Biochemist: This site on the bacterial riboflavin biosynthesis protein RibD mixes small nonpolar side chains on helices with charged groups and polar loops. How does a minibinder cover the nonpolar surface without stranding polar groups away from water?

The target is: MKRPSWDEYFLKLAMLASERATCPRMHCGCVLVKDRFVLATGYNGSLPGMPHCEEAGCLVVDGHCVRTNHAEINALCQASRHGANLDGATAYVTNMPCTACAKALIAAGVRRTVIFSDYHDTLAEQFFQGSGVALCRMPMPECTIHYDLAGFSSARPAHGHGCGCGGGNGNGPASQT

The starting binder is: SPPRYYGYTREEQIEMGRELYRRNKGNKRLQALIAVLTEIVEDGHPEMFQAIAAFFAALRARQ

Predicted starting complex, target first:
């Protein structure tokens, strides 16, 4: 197995973050990076202490689940709470950001956004181009992670991230033994 | 009564955003982010109101 590039590595981290998503419609993850340091992570899910969609059902308003937050907004809020300077940062997102999230990333000073190549045909793509923020596409990485808990020495991650490539917000609590 | 997100109505979030914008004149990146998040609330993207309200509340509590 080849050593991943930095972009592949951080996009895999965003995939891992998406496994925490609690919306049954879609699992999304976001990682904000500057100078190879992770400044924040986010996934689409309810705020701490609030019911998740799995427990309380989706609360849909105007075709959108309002119980969970977008991964990009959660990551931006986390970074800003810690006083992180996002100017020049790269955002790694498992899905194409919507136009509102794209605006927020641009306003925060993000210079580059990396997504999986599976997404097409969004106004967000045109908005990134018009603002001068780079939009880069990566193929979905293939990987397999196997953990032997008694002999935890395996170096090959399973490619079973729990996030789907598709429309809508996804939820499902990630549970680790 | 209007719906609440993190304990705040849409109109309350807009006012919080405007206040926070004024309070942060020395931080242009934060001001820009606050302005865009306020615009998102004004434009009516309710799927984002919970996170935005929580962020505004947390930022206001620090200041």
């Amino acid at each position: 197995m080849k050593r991943p590039s930095w972009d592949e590595y951080f996009l895999k981290l965003a995939m891992l973050a998406s496994e925490r998503a609690t919306c049954p419609r879609m699992h999304c993850g976001c990682v904000l990076v500057k100078d190879r340091f992770v400044l924040a992570t986010g996934y689409n899910g309810s705020l701490p202490g609030m019911p998740h969609c799995e427990e309380a059902g989706c609360l849909v308003v105007d075709g959108h689940c309002v119980r969970t937050n977008h991964a990009e907004i959660n990551a931006l809020c986390q970074a800003s709470r810690h006083g992180a300077n996002l100017d020049g940062a790269t955002a790694y997102v498992t899905n194409m950001p919507c136009t509102a999230c794209a605006k927020a990333l641009i306003a925060a000073g993000v210079r580059r956004t990396v997504i999986f190549s599976d997404y097409h045909d969004t106004l967000a793509e045109q908005f990134f181009q018009g603002s001068g923020v780079a939009l880069c596409r990566m193929p979905m990485p293939e990987c397999t992670i196997h953990y032997d808990l008694a002999g935890f020495s395996s170096a090959r991650p399973a490619h079973g991230h729990g996030c789907g490539c598709g429309g809508g917000n996804g939820n499902g609590p990630a549970s680790q033994t | 009564s209007p719906p609440r997100y993190y304990g705040y109505t849409r109109e309350e979030q807009i006012e919080m955003g405007r206040e926070l914008y004024r309070r942060n004149k020395g931080n242009k990146r934060l001001q820009a982010l606050i302005a865009v998040l306020t615009e998102i609330v004004e434009d009516g993207h309710p799927e984002m109101f919970q996170a935005i309200a929580a962020f505004f509340a947390a930022l206001r509590a620090r200041q």

Structural biologist: It approaches mainly with helices 2 and 3. All structures and outcomes here are computed predictions, not measurements.

Biochemist: What does E47G+Q50E do in binder helix 3?

Structural biologist: It is predicted to be strongly beneficial, and both changes carry forward. E47 only grazes a target loop, whereas G47 makes a backbone-to-backbone hydrogen bond with target N69. E50, like Q50, rests against target L47. Glycine may let the backbones approach, though neither change is tested alone.

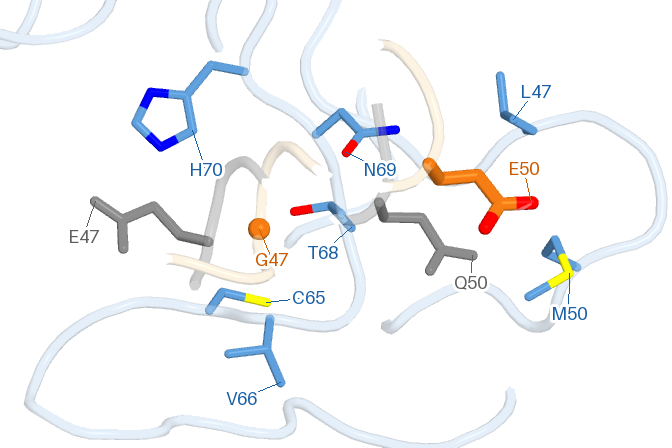
E47G+Q50E, with old side chains gray, new ones orange and target residues blue, including L47, V66 and N69. The close-ups each come from a single predicted structure, whose polar contacts are dashed; the text follows the consensus of the predictions, so the two can differ.

Biochemist: And R29F, in binder helix 2?

Structural biologist: Against the best design so far, it is predicted to be strongly deleterious. R29 forms a salt bridge with target D87 and lies against target A108 and G109. The mutant cannot be placed reliably, perhaps because phenylalanine offers the aspartate no charged partner.

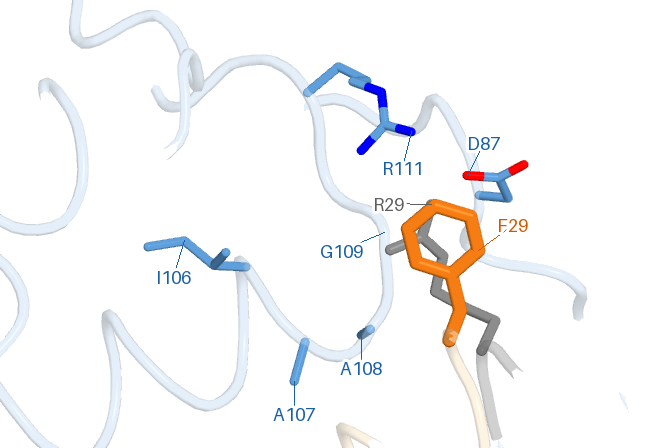
R29F beside target D87, A108 and G109.

Biochemist: What about M48K in binder helix 3?

Structural biologist: That is predicted to be deleterious. Lysine keeps methionine's contacts with target H70, I73 and A100, and binder A51 gains target I73, but the backbone hydrogen bond to target N69 disappears. Placing a charge against this largely nonpolar patch is probably costly.

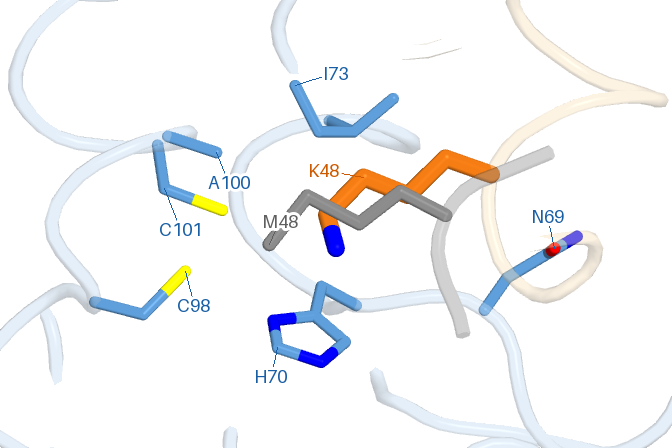
M48K among target N69, H70, I73 and A100.

Biochemist: How does R29I+R62K fare, spanning both helices?

Structural biologist: The pair is predicted to be strongly deleterious, with no dependable binding geometry. It replaces two arginines, one paired with target D87 and one hydrogen bonded to the backbone of target R81. Either replacement could matter.

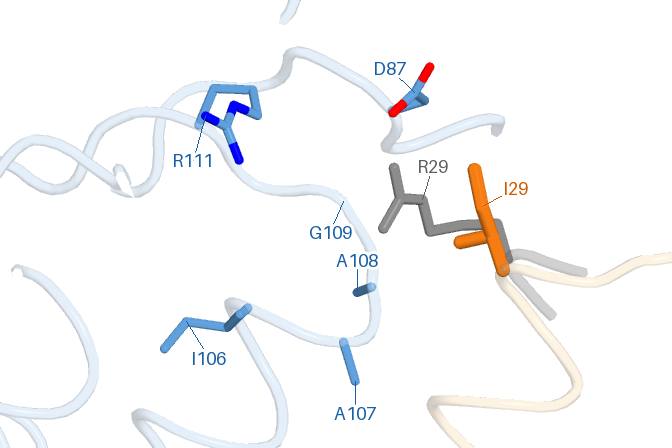
R29I near target D87, A108 and G109.

Biochemist: And P46E+G47E, at the start of binder helix 3?

Structural biologist: This mutant is predicted to be deleterious. P46 brushes target V66 and N69, while E46 finds no steady partner. E47 touches target V66 and H70 but lacks glycine's bond to N69. Binder Y6 and L33 also lose target L47 and A104, respectively.

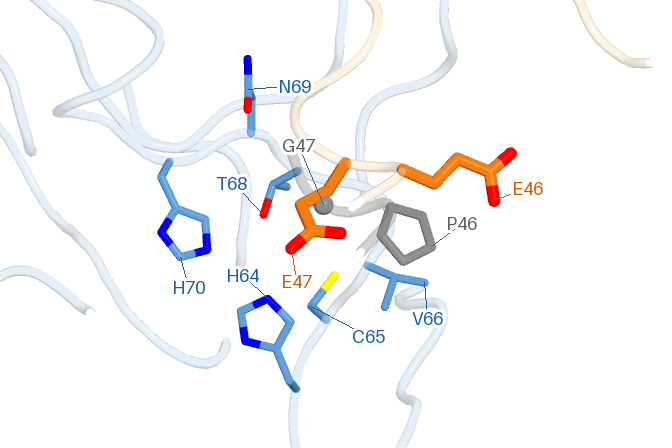
P46E+G47E beside target V66, N69 and H70.

Biochemist: What happens with R62L, at that helix's other end?

Structural biologist: Leucine is predicted to be deleterious. It hardly reaches target R81, and its side chain cannot donate arginine's hydrogen bond to that backbone, which probably explains the loss.

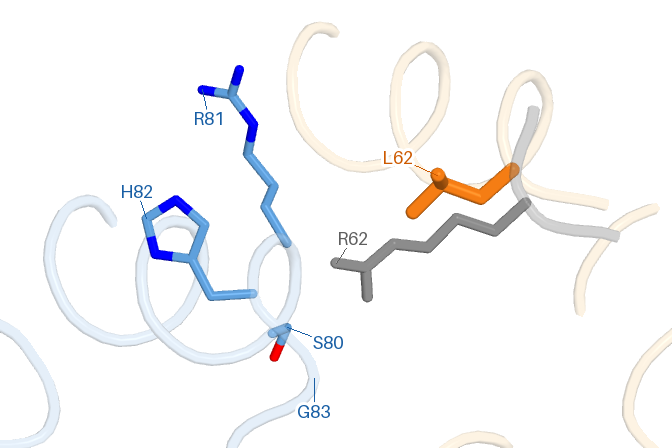
R62L near target S80, R81 and G83.

Biochemist: How about P46R+G47E?

Structural biologist: It is predicted to be deleterious. R46 has no lasting contact, and E47 trades the bond to target N69 for contact with target V66, although binder A51 gains target I73. Both mutants restoring E47 suffer despite opposite charges at position 46, suggesting that glycine matters.

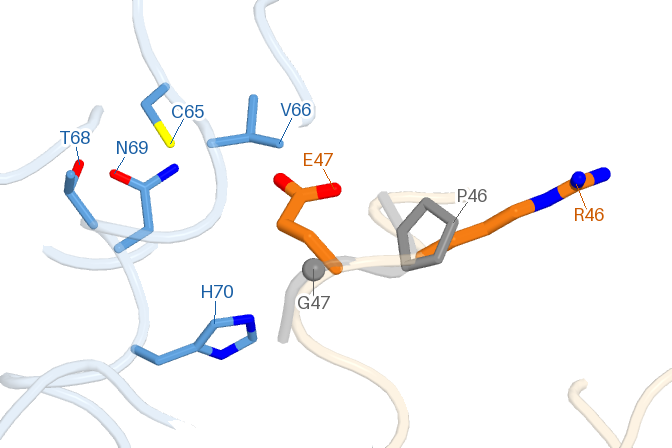
P46R+G47E alongside target V66, N69 and H70.

Biochemist: What does A51Q do within binder helix 3?

Structural biologist: The change is predicted to be deleterious. Glutamine touches target N69 and N74 just as alanine does, but binder Y6 loses target L47 and binder A58 loses target R81. The extra bulk may shift how the binder sits.

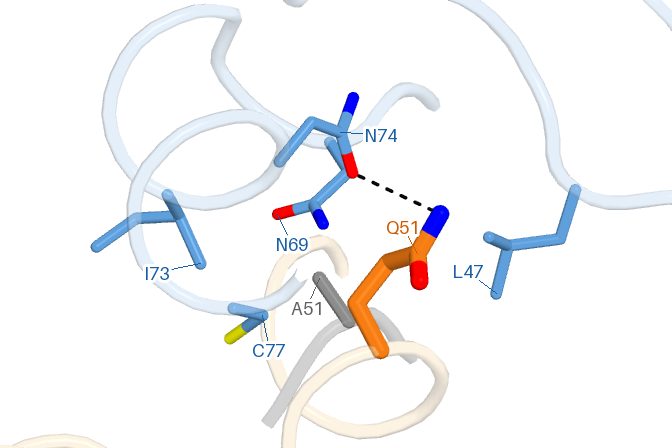
A51Q among target N69, N74 and C77.

Biochemist: And L33Y+L37S in binder helix 2?

Structural biologist: Together they are predicted to be strongly deleterious. Beforehand, L33 lies against target A104 and A108, and L37 skims target I73, C77 and A104. Afterwards, no trustworthy arrangement emerges. Two new hydroxyls may suit this nonpolar surface poorly, but their effects cannot be separated.

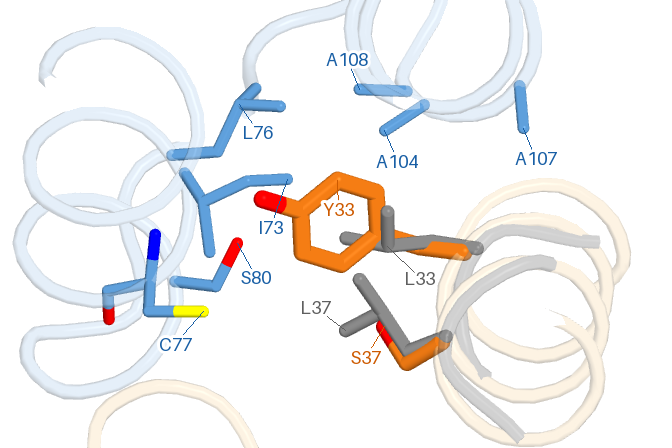
L33Y+L37S laid onto the earlier design's pose, near target C77, A104 and A108.

Biochemist: What about L33H+H45L?

Structural biologist: This is also predicted to be strongly deleterious, leaving the binder's placement uncertain. Histidine brings polarity to leucine's spot against the target alanines. Binder loop residue H45 only grazes target H64, but its replacement could contribute too.

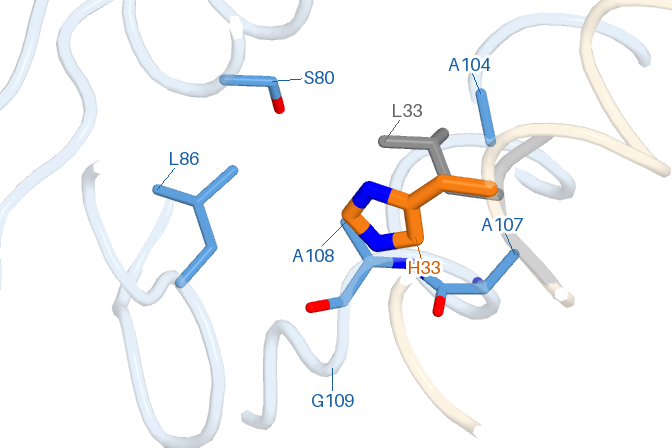
L33H overlaid on the earlier design's pose, beside target A104, A107 and A108.

Biochemist: And V36R+I52R, in binder helices 2 and 3?

Structural biologist: Those changes are predicted to be strongly deleterious. V36 nestles against target K103, A104 and A107, while I52 lightly touches target I73 and C77. The mutant yields no convincing complex, plausibly because long cations fit badly on a mostly nonpolar surface beside a lysine.

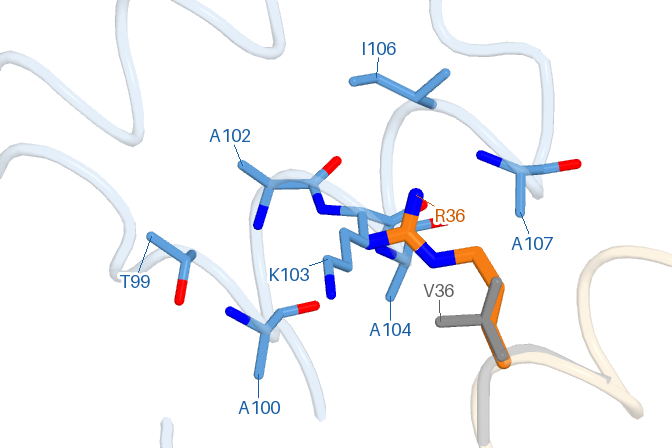
V36R laid onto the earlier design's pose, near target K103, A104 and A107.

Biochemist: How does L33F fare?

Structural biologist: Phenylalanine is predicted to be beneficial and joins G47 and E50 in the best design so far. It keeps target A108 and reaches target L76 instead of A104. Binder A51 gains target C77, while binder Y6 and A32 lose target L47 and A107. The larger nonpolar ring may fill this patch better.

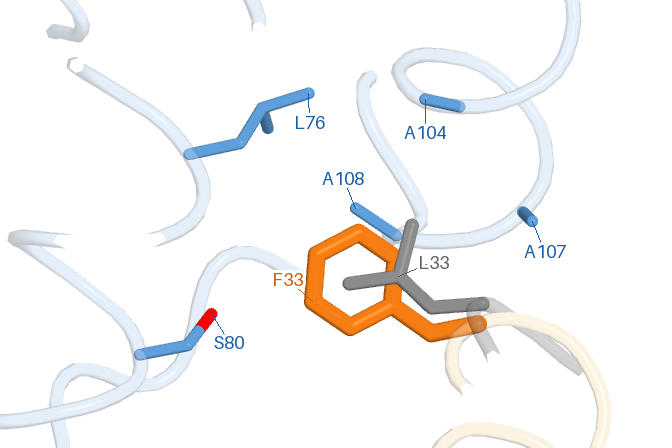
L33F among target L76, A104 and A108.

Biochemist: What about P46E alone?

Structural biologist: It is predicted to be beneficial, and it is kept. Proline here brushes target L47, and glutamate only skims target L47, M50 and V66, so direct contacts explain little. Binder G47 gains a backbone hydrogen bond with target V66 and binder F33 gains target A107, though binder A51 loses target N74. The helix may settle differently. This suggests G47E caused the earlier pair's setback, although the background now includes F33.

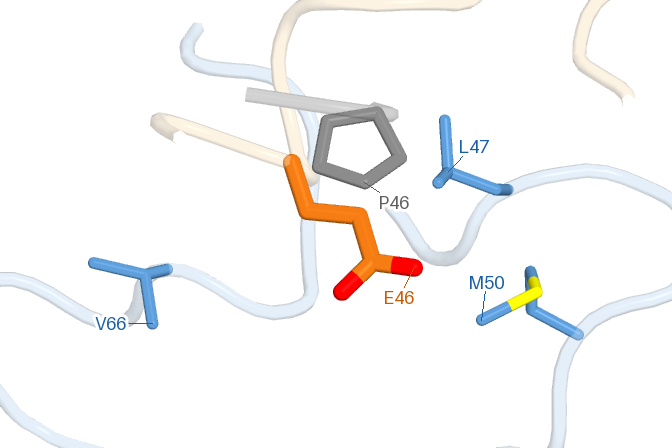
P46E near target L47, M50 and V66.

Biochemist: And R29Y+A54Y?

Structural biologist: The combination is predicted to be strongly deleterious, with no reliable docked position. It removes the charge that pairs with target D87 and puts a large ring in binder helix 3 where alanine meets target R81. R29F suggests the first change could suffice, so A54Y's effect remains unknown.

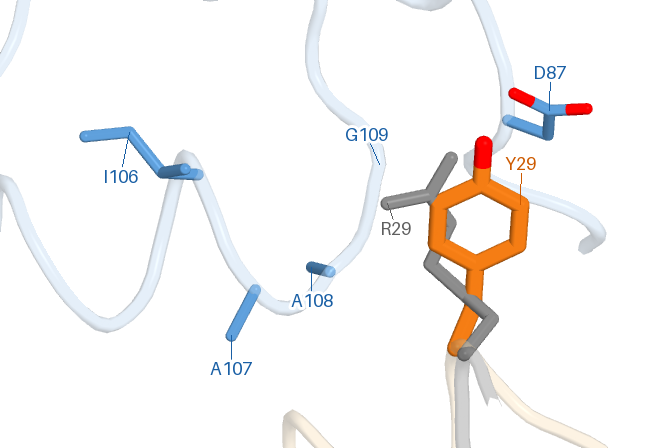
R29Y beside target D87, A108 and G109.

Biochemist: What does E46I+A51I do?

Structural biologist: This mutant is predicted to be deleterious. Position 46 still makes only glancing contacts, and I51 touches target C77 as alanine does. However, binder Y5 loses target L47, while target R81 loses its hydrogen bond from binder Y6 and its contact with binder A54. As with A51Q, bulk may displace the binder, though losing E46 could also matter.

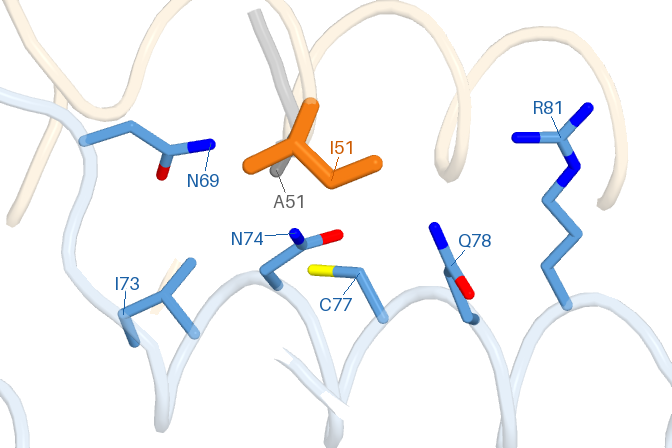
A51I among target I73, C77 and R81.

Biochemist: How about F33T?

Structural biologist: Threonine is predicted to be deleterious. It hydrogen bonds to the backbone of target A107 but gives up the ring's packing against target L76, A107 and A108. One polar bond apparently cannot replace that nonpolar coverage.

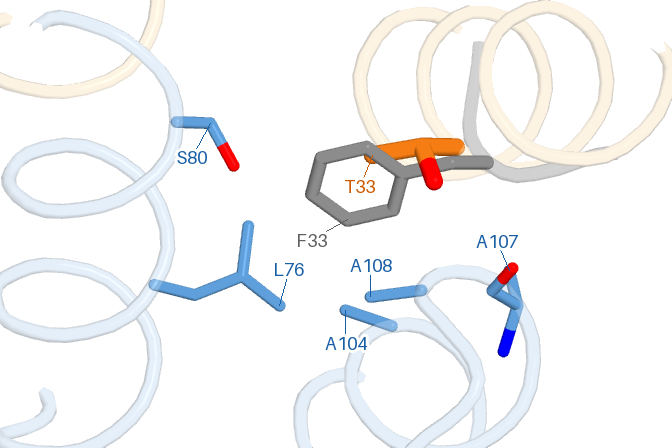
F33T beside target L76, A107 and A108.

Biochemist: And R29K?

Structural biologist: It is predicted to be deleterious. Lysine preserves the salt bridge with target D87 and lies against it, but loses target A108 and G109. The penalty is smaller than for R29F, suggesting that both charge and arginine's shape count.

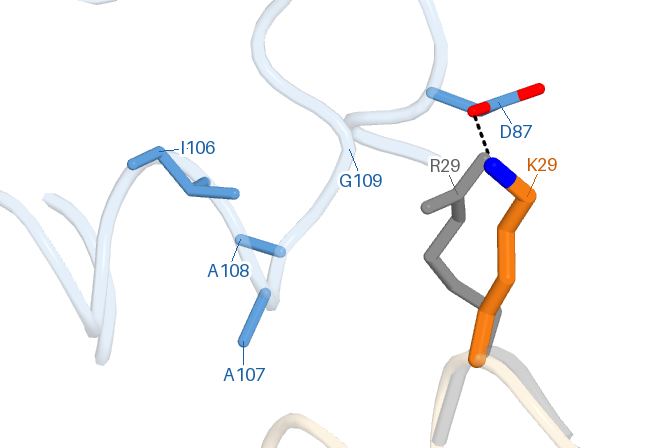
R29K near target D87, A108 and G109.

Biochemist: What happens with Q13I+M48Y?

Structural biologist: The pair is predicted to be deleterious. Position 13, in binder helix 1, has no steady target contact either way. Y48 keeps methionine's contacts with target H70 and I73 and adds a hydrogen bond to H70. The contacts do not explain this result, and either change could be responsible.

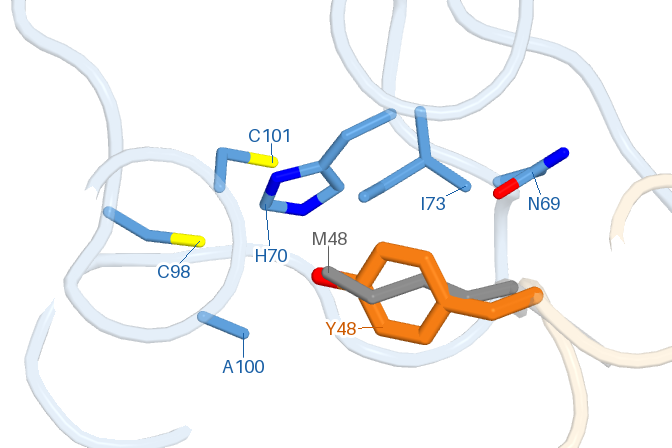
M48Y among target H70, I73 and A100.

Biochemist: Which design is best overall?

Structural biologist: The one carrying L33F+P46E+E47G+Q50E, a combination predicted to be strongly beneficial relative to the start.

Its sequence is: SPPRYYGYTREEQIEMGRELYRRNKGNKRLQAFIAVLTEIVEDGHEGMFEAIAAFFAALRARQ

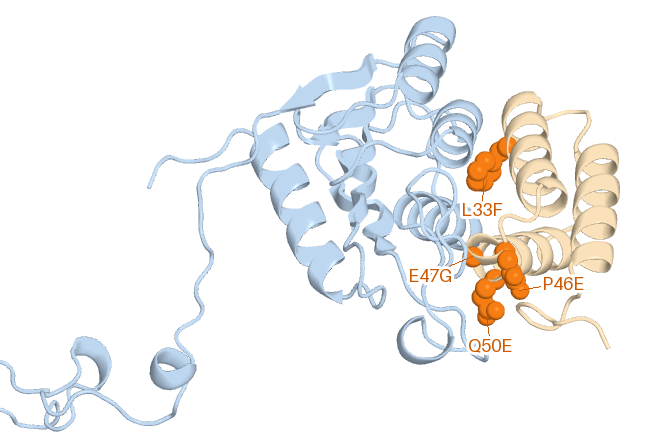
The whole final complex, with the target pale blue, the binder pale orange and side chains that differ from the start as orange spheres.

Biochemist: So what does this target want from a binder?

Structural biologist: On binder helix 2, the predictions favor arginine at 29 for target D87 and phenylalanine at 33 over target L76, A107 and A108. Nonpolar binder residues V36, L37 and I40 extend that coverage, and binder E39 pairs with target K103.

On helix 3, they favor glutamate at 46 and glycine at 47, whose backbone bonds with target V66 and N69. Methionine suits 48, against target H70 and I73, small alanine suits 51, against target C77, and arginine at 62 reaches the backbone of target R81. Binder Y5 and E50 cover target L47, while binder Y6, A54 and F55 gather around target R81, though none of these is tested alone.

The predictions argue against replacing R29 or R62, adding bulk at 47 or 51, and putting polar or charged side chains on the binder's nonpolar face.